A tyrosine, the only aromatic residue at the site, sits among polar, charged and aliphatic neighbours on a helical face of our target, the bacterial Immunity protein 40. The binder is a nanobody, with variable loops CDR1, CDR2 and CDR3, numbered sequentially rather than by an antibody scheme. Every structure and every change in binding here is computed, not measured.

The target: MQALELAKYDKILILGGDILSERNGSLIYAYQLWGDEFQYLNWYCDKLKNENNENYLKRSLNVAKEAIINAKIISEQLNKKCLIVFITD

The starting binder: QVQLQESGGGLVQPGGSLRLSCAASGFVAGIVAVGWFRQAPGKEREFVAASRKSDGSTNYADSVKGRFTISTDNAKNTVYLQMNSLNSGDTAVYYCAAAVRPGAPIDEPEGYNYWGQGTQVTVSS

Predicted starting complex, target first:
Amino acid sequence: MQALELAKYDKILILGGDILSERNGSLIYAYQLWGDEFQYLNWYCDKLKNENNENYLKRSLNVAKEAIINAKIISEQLNKKCLIVFITD
Amino acid sequence: QVQLQESGGGLVQPGGSLRLSCAASGFVAGIVAVGWFRQAPGKEREFVAASRKSDGSTNYADSVKGRFTISTDNAKNTVYLQMNSLNSGDTAVYYCAAAVRPGAPIDEPEGYNYWGQGTQVTVSS
Repeated sequence: MQALELAKYDKILILGGDILSERNGSLIYAYQLWGDEFQYLNWYCDKLKNENNENYLKRSLNVAKEAIINAKIISEQLNKKCLIVFITD
Repeated sequence: QVQLQESGGGLVQPGGSLRLSCAASGFVAGIVAVGWFRQAPGKEREFVAASRKSDGSTNYADSVKGRFTISTDNAKNTVYLQMNSLNSGDTAVYYCAAAVRPGAPIDEPEGYNYWGQGTQVTVSS
């Protein structure tokens, strides 16, 4: 969550992100360990038609927040490690 | 997998009220938003109401604002639609839907990954 507040302050656009987990000390995509049904957790946030840059920035941060919250909830229910990699411009 | 089952539909007089329920089962922890849509015969499925889990925000179609209320009971994994002041224009099959993708648009059918089978609401004098 702190990274999202810094991105808002610095006006950093979050284009999407990957949810990772750990197997035997190595990072892998979370869906590879948690199940393929979780591929949707890796997300994209493309600019909408007629969306101005300010609204796109705000929406990109809100979408990222939603993705992090859901990934955290799922990782806790599965008792698995959860790491998040943001894709920025 | 998420499964959704609507209930509470029926026949009601104009001005009356109904409360629809939607029971969610399966992996419900992944749901980011829940919504209600409706479809009258010969018409396209239309947005009615939705609630986003992350901030509790709600959205309503203009035609139902002030009359319908979406709510959730997370302990029971159930979504409700309280429908008041019903009129003949509300006659339709009502569908419950669940979205799982982050940032899914909640006022469009394309934002939703799972759908119930529908429950009929008929408003007649």

The starting binder, which the modelling cannot place reliably on the target, is the current lead as we begin. Each design builds on the lead of the moment.

## Design 1

Q: With R101K, in CDR3, is the binder predicted to become less sticky toward the target?

A: Yes, less sticky. Lysine keeps the positive charge but gives up arginine's flat, hydrogen-bonding guanidinium group. Neither version has a dependable pose, so contacts cannot explain the loss.

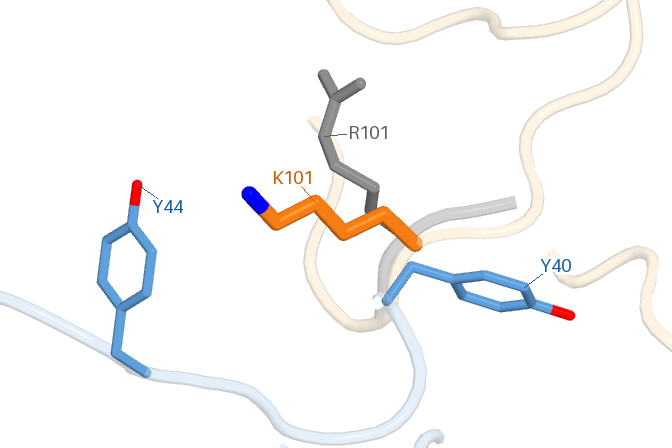
R101K near target Tyr40 and Tyr44, with the old side chain gray, the new one orange and target residues blue. The close-ups each come from a single predicted structure, whose polar contacts are dashed; the discussion ignores those that don't recur across predictions.

## Design 2

Q: Should we expect R101M+P102I to leave binding intact, or change it?

A: Expect a change for the worse. CDR3 trades a charge and a rigid proline for two hydrophobic side chains. The pose stays uncertain, and we cannot tell which replacement is responsible.

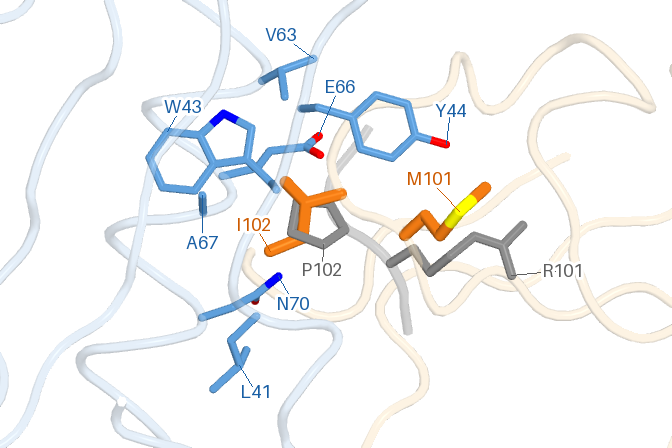
R101M+P102I, with target residues including Trp43, Tyr44 and Glu66.

## Design 3

Q: Is R101Y a predicted upgrade over the current lead?

A: No, it is a sideways move, again without a reliable pose, and Arg101 stays. Since tyrosine holds level where lysine does not, a flat group may matter more here than charge.

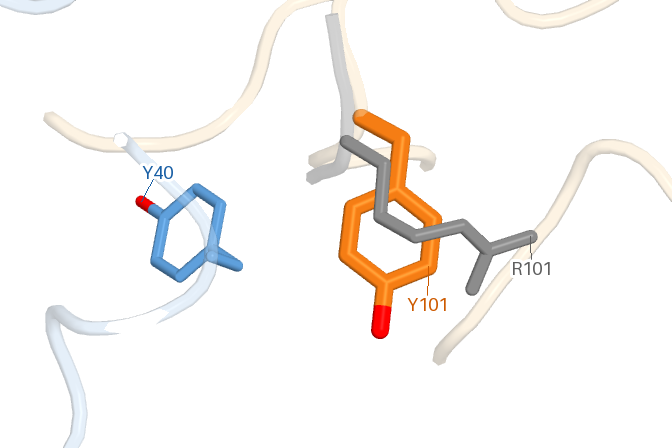
R101Y beside target Tyr40.

## Design 4

Q: True or false: R52K, in CDR2, costs the binder some predicted binding.

A: True, the prediction is a loss. Lysine has the same charge but fewer hydrogen-bond donors. With neither version convincingly docked, no lost contact can be named.

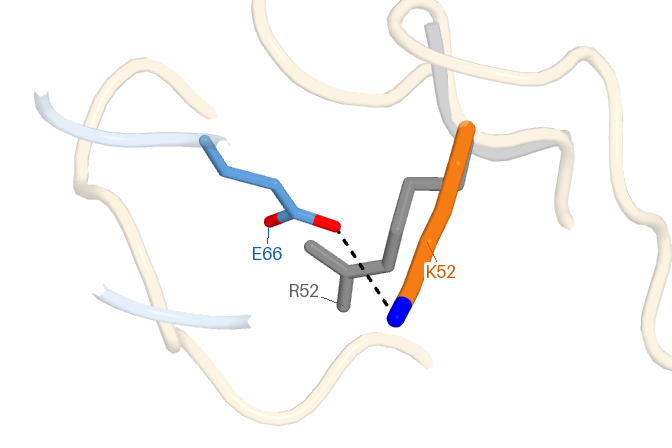
R52K beside target Glu66.

## Design 5

Q: Will G30L, in CDR1, let the binder engage the target more strongly?

A: Yes, more strongly, by prediction, and this becomes the current lead. A definite pose emerges, with the binder's Leu30 against target Phe38. Glycine has no side chain to bury, so leucine plausibly supplies a hydrophobic foothold.

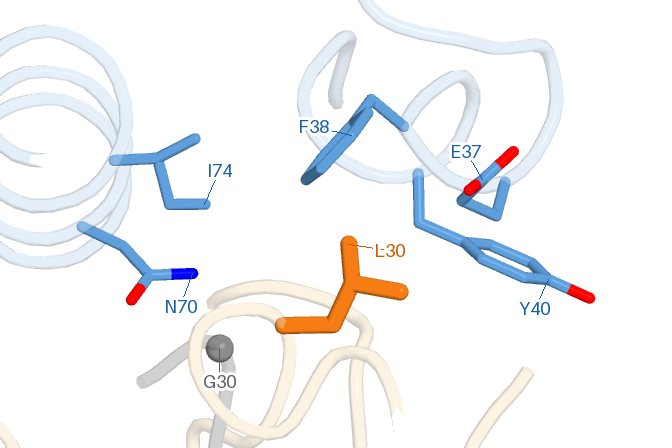
G30L, with target Glu37, Phe38, Tyr40, Asn70 and Ile74.

## Design 6

Q: Does V100F, in CDR3, make the binder less sticky?

A: No, it is predicted to be stickier, and Phe100 joins Leu30 in the current lead. Like valine, phenylalanine rests against target Tyr40, but the position now also makes a backbone hydrogen bond with target Asn70.

Elsewhere, the binder's Leu30 gains contact with target Ile74, and its Ser54 gains a backbone hydrogen bond with target Lys65. The broad ring may suit the tyrosine better and help seat all three loops.

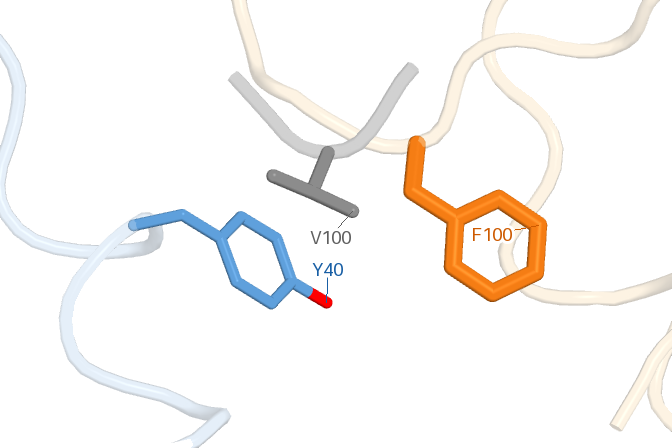
V100F beside target Tyr40.

## Design 7

Q: Should we expect S54G, in CDR2, to preserve binding or alter it?

A: Expect it to alter binding, much for the worse. The binder's Ser54 hydrogen-bonds to target Asn62 and Glu66, lies against that glutamate, and has the backbone bond with target Lys65. With glycine, no reliable pose remains. Removing the hydroxyl and loosening the backbone probably undoes this polar anchor.

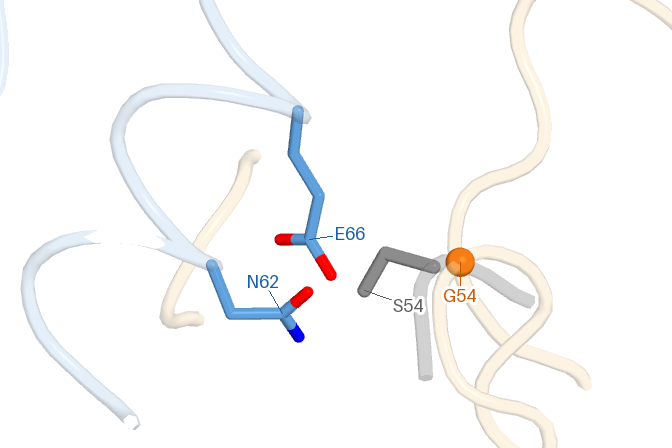
S54G laid onto the earlier design's pose, with target Asn62 and Glu66.

## Design 8

Q: Does V32H, in CDR1, improve on the current lead?

A: No, it is a large predicted downgrade. The binder's Val32 nestles against target Glu66, whereas the histidine version finds no settled position. Histidine can pair with a glutamate, but its ring may be too bulky for this spot.

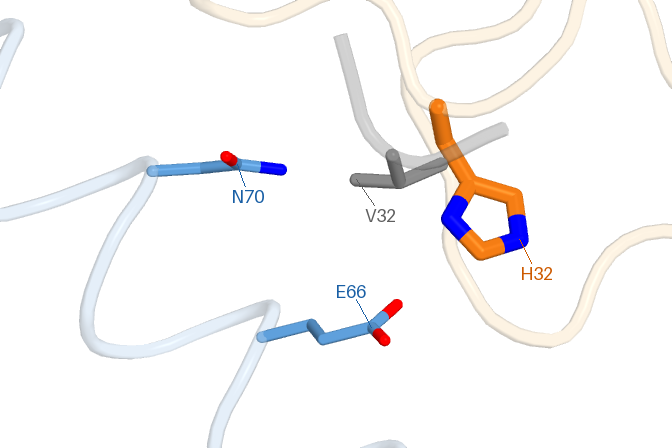
V32H near target Glu66 and Asn70.

## Design 9

Q: True or false: L30R+S54T, in CDR1 and CDR2, gives up some binding.

A: True, predicted binding falls sharply, and the pose becomes uncertain. In the current lead, Leu30 lies against target Asn70, Ile73 and Ile74, with a backbone hydrogen bond to the asparagine. Arginine brings charge to that largely hydrophobic patch, while threonine adds a methyl group to Ser54's polar network. Either could be responsible.

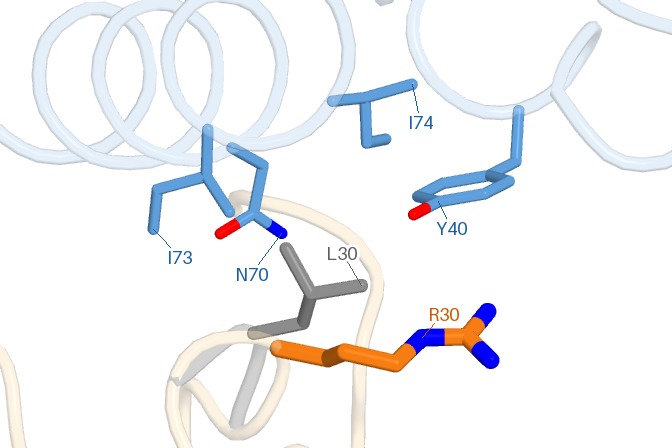
L30R laid onto the earlier design's pose, with target Tyr40, Asn70, Ile73 and Ile74.

## Design 10

Q: Will G103V, in CDR3, give the binder a firmer hold?

A: No, the modelled hold is far weaker. The binder's Gly103 makes a backbone hydrogen bond with target Glu66, and the valine version has no dependable pose. A branched side chain may obstruct that close approach.

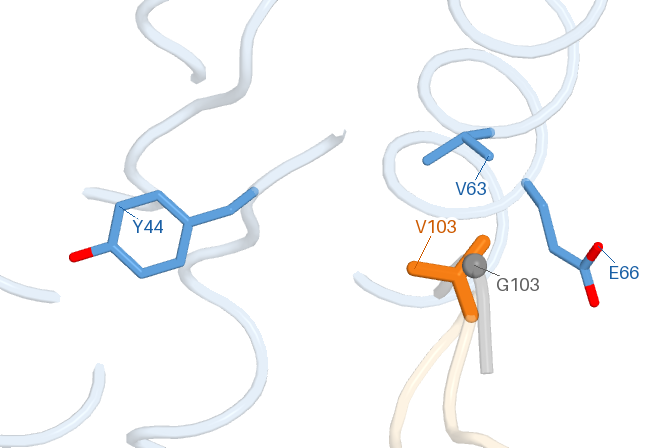
G103V near target Tyr44, Val63 and Glu66.

## Design 11

Q: With G103N instead, does the binder become less sticky?

A: Yes, far less sticky in the prediction. Again the pose with the backbone bond to target Glu66 gives way to an uncertain one. Since polar and hydrophobic side chains both fare badly, the position probably needs glycine's small size or backbone freedom.

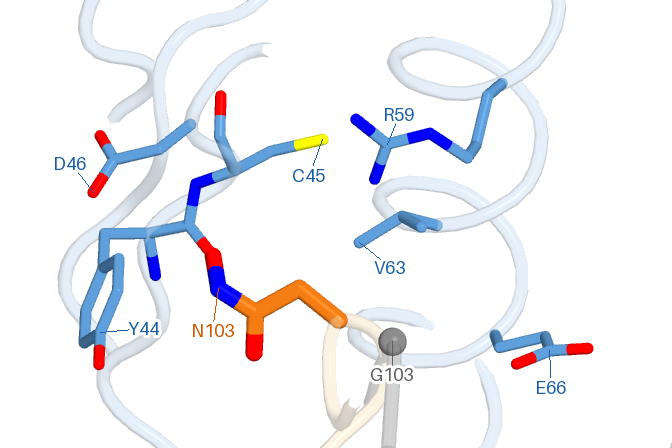
G103N, with target residues including Tyr44, Val63 and Glu66.

## Design 12

Q: Should we expect L30I, in CDR1, to leave binding as it is?

A: No, expect a change for the worse. The binder shifts, and Ile30 meets target Phe38 instead of Asn70, Ile73 and Ile74. The binder's Pro102 and Asn113 gain contacts with target Trp43 and Tyr40, respectively. However, its Val32 leaves target Glu66, and its Ser54 loses the bonds to target Asn62 and Lys65.

Isoleucine is similarly hydrophobic but branches closer to the backbone, so shape appears to matter too.

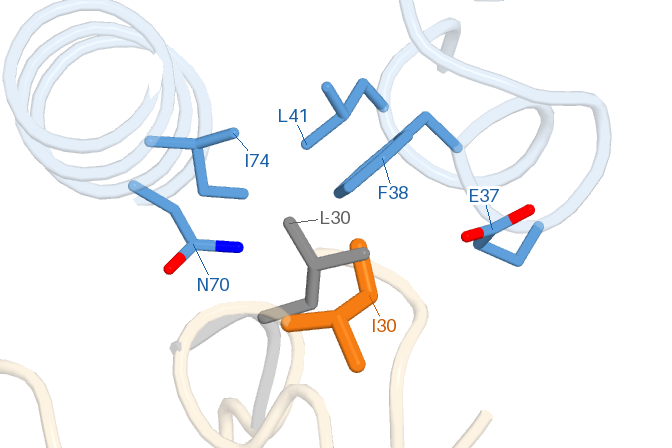
L30I, with the old binder laid onto the new pose and target residues including Phe38, Asn70 and Ile74.

## Design 13

Q: Is F27N, in CDR1, an upgrade over the current lead?

A: Yes, it is a predicted upgrade, and it is carried forward. The binder's Phe27 rests against target Gln77, whereas Asn27 hydrogen-bonds to it. An amide can both donate and accept hydrogen bonds, which likely makes it a better partner for glutamine than a nonpolar ring.

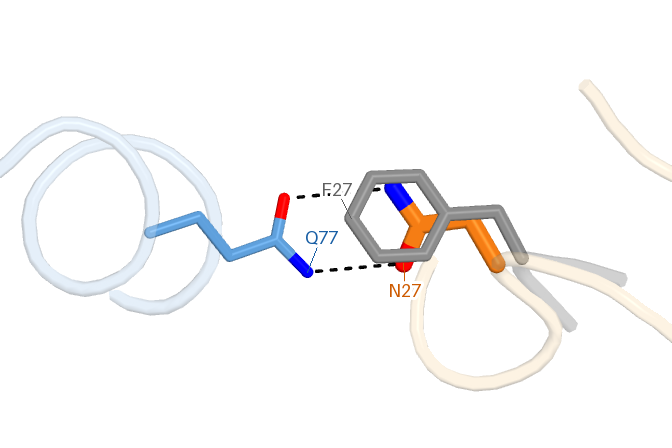
F27N beside target Gln77.

## Design 14

Q: True or false: I106T+N113L, both in CDR3, costs the binder some binding.

A: False; it gains predicted binding, and both replacements enter the current lead. Neither position touches the target consistently, before or after, so contacts do not explain the gain. An effect on loop shape is possible, but neither replacement can be credited alone.

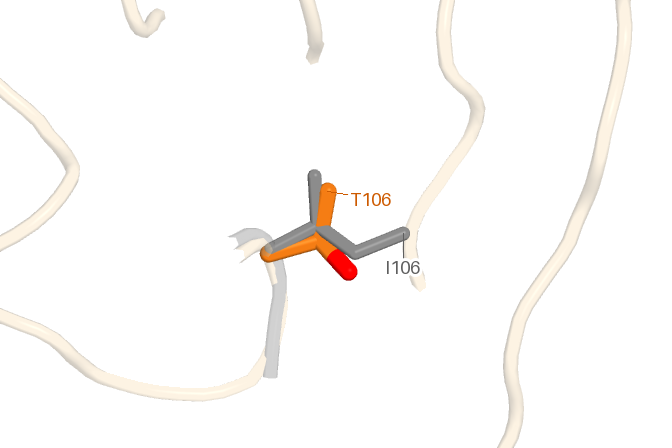
I106T, with no target residue close enough to be drawn.

## Design 15

Q: Will L30R+F100V let the binder engage more strongly?

A: No, much less strongly, by prediction, and without a reliable pose. The pair removes the binder's leucine from target Asn70, Ile73 and Ile74, and its phenylalanine from target Tyr40. Both positions also had backbone bonds with Asn70. This design cannot separate their effects.

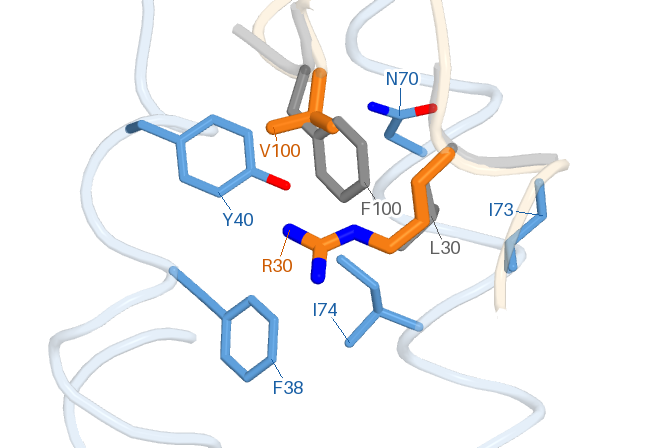
L30R+F100V laid onto the earlier design's pose, with target Phe38, Tyr40, Asn70, Ile73 and Ile74.

## Design 16

Q: With L30R alone, does the binder become less sticky?

A: Yes, it is predicted to be far less sticky, and cannot be placed with confidence even though Phe100 remains. The likely cause is a long, charged side chain where leucine covered target Ile73 and Ile74. L30R could therefore account for the losses in designs 9 and 15, leaving the cost of S54T unknown.

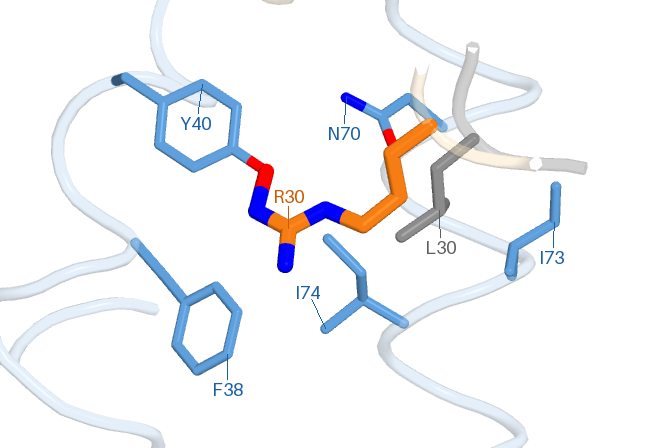
L30R, with target Phe38, Tyr40, Asn70, Ile73 and Ile74.

## The overall best

Design 14 is the best, carrying F27N+G30L+V100F+I106T+N113L. Its predicted binding is far better than the starting binder's, though its modelled interface is only moderately certain.

Its sequence: QVQLQESGGGLVQPGGSLRLSCAASGNVALIVAVGWFRQAPGKEREFVAASRKSDGSTNYADSVKGRFTISTDNAKNTVYLQMNSLNSGDTAVYYCAAAFRPGAPTDEPEGYLYWGQGTQVTVSS

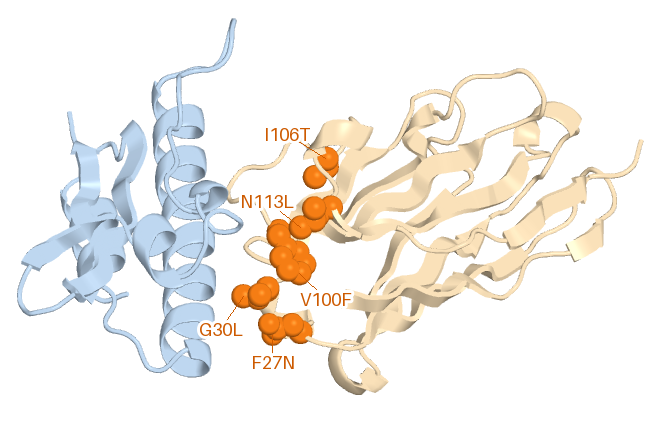
The whole final complex, with the target pale blue, the binder pale orange and side chains that differ from the start as orange spheres.

## What this target wants

The predictions favor a binder that surrounds target Glu66 with closely fitted residues. The binder's Ser54 hydrogen-bonds to it and to Asn62 and Lys65, Gly103 adds a backbone bond, and Val32 lies alongside. The binder's Arg52 forms a salt bridge with the glutamate, while its Asp55, never varied, touches target Asn62.

On either side of target Asn70, they favor hydrophobic side chains of particular shapes: leucine at binder position 30 for target Ile73 and Ile74, and phenylalanine at 100 for target Tyr40. The binder's Arg101 and Pro102 also meet that tyrosine, with the proline reaching target Glu66 and Ala67. For target Gln77, the preferred partner is asparagine at binder position 27. Thr106 and Leu113 are favored as a pair, for reasons the contacts do not show.

In the binder, the predictions argue most strongly against arginine at 30, histidine at 32, glycine at 54, and valine or asparagine at 103. Even conservative replacements deserve caution: isoleucine at 30 weakens predicted binding, as does lysine at 52 or 101, though the lysines are tested only in the starting binder.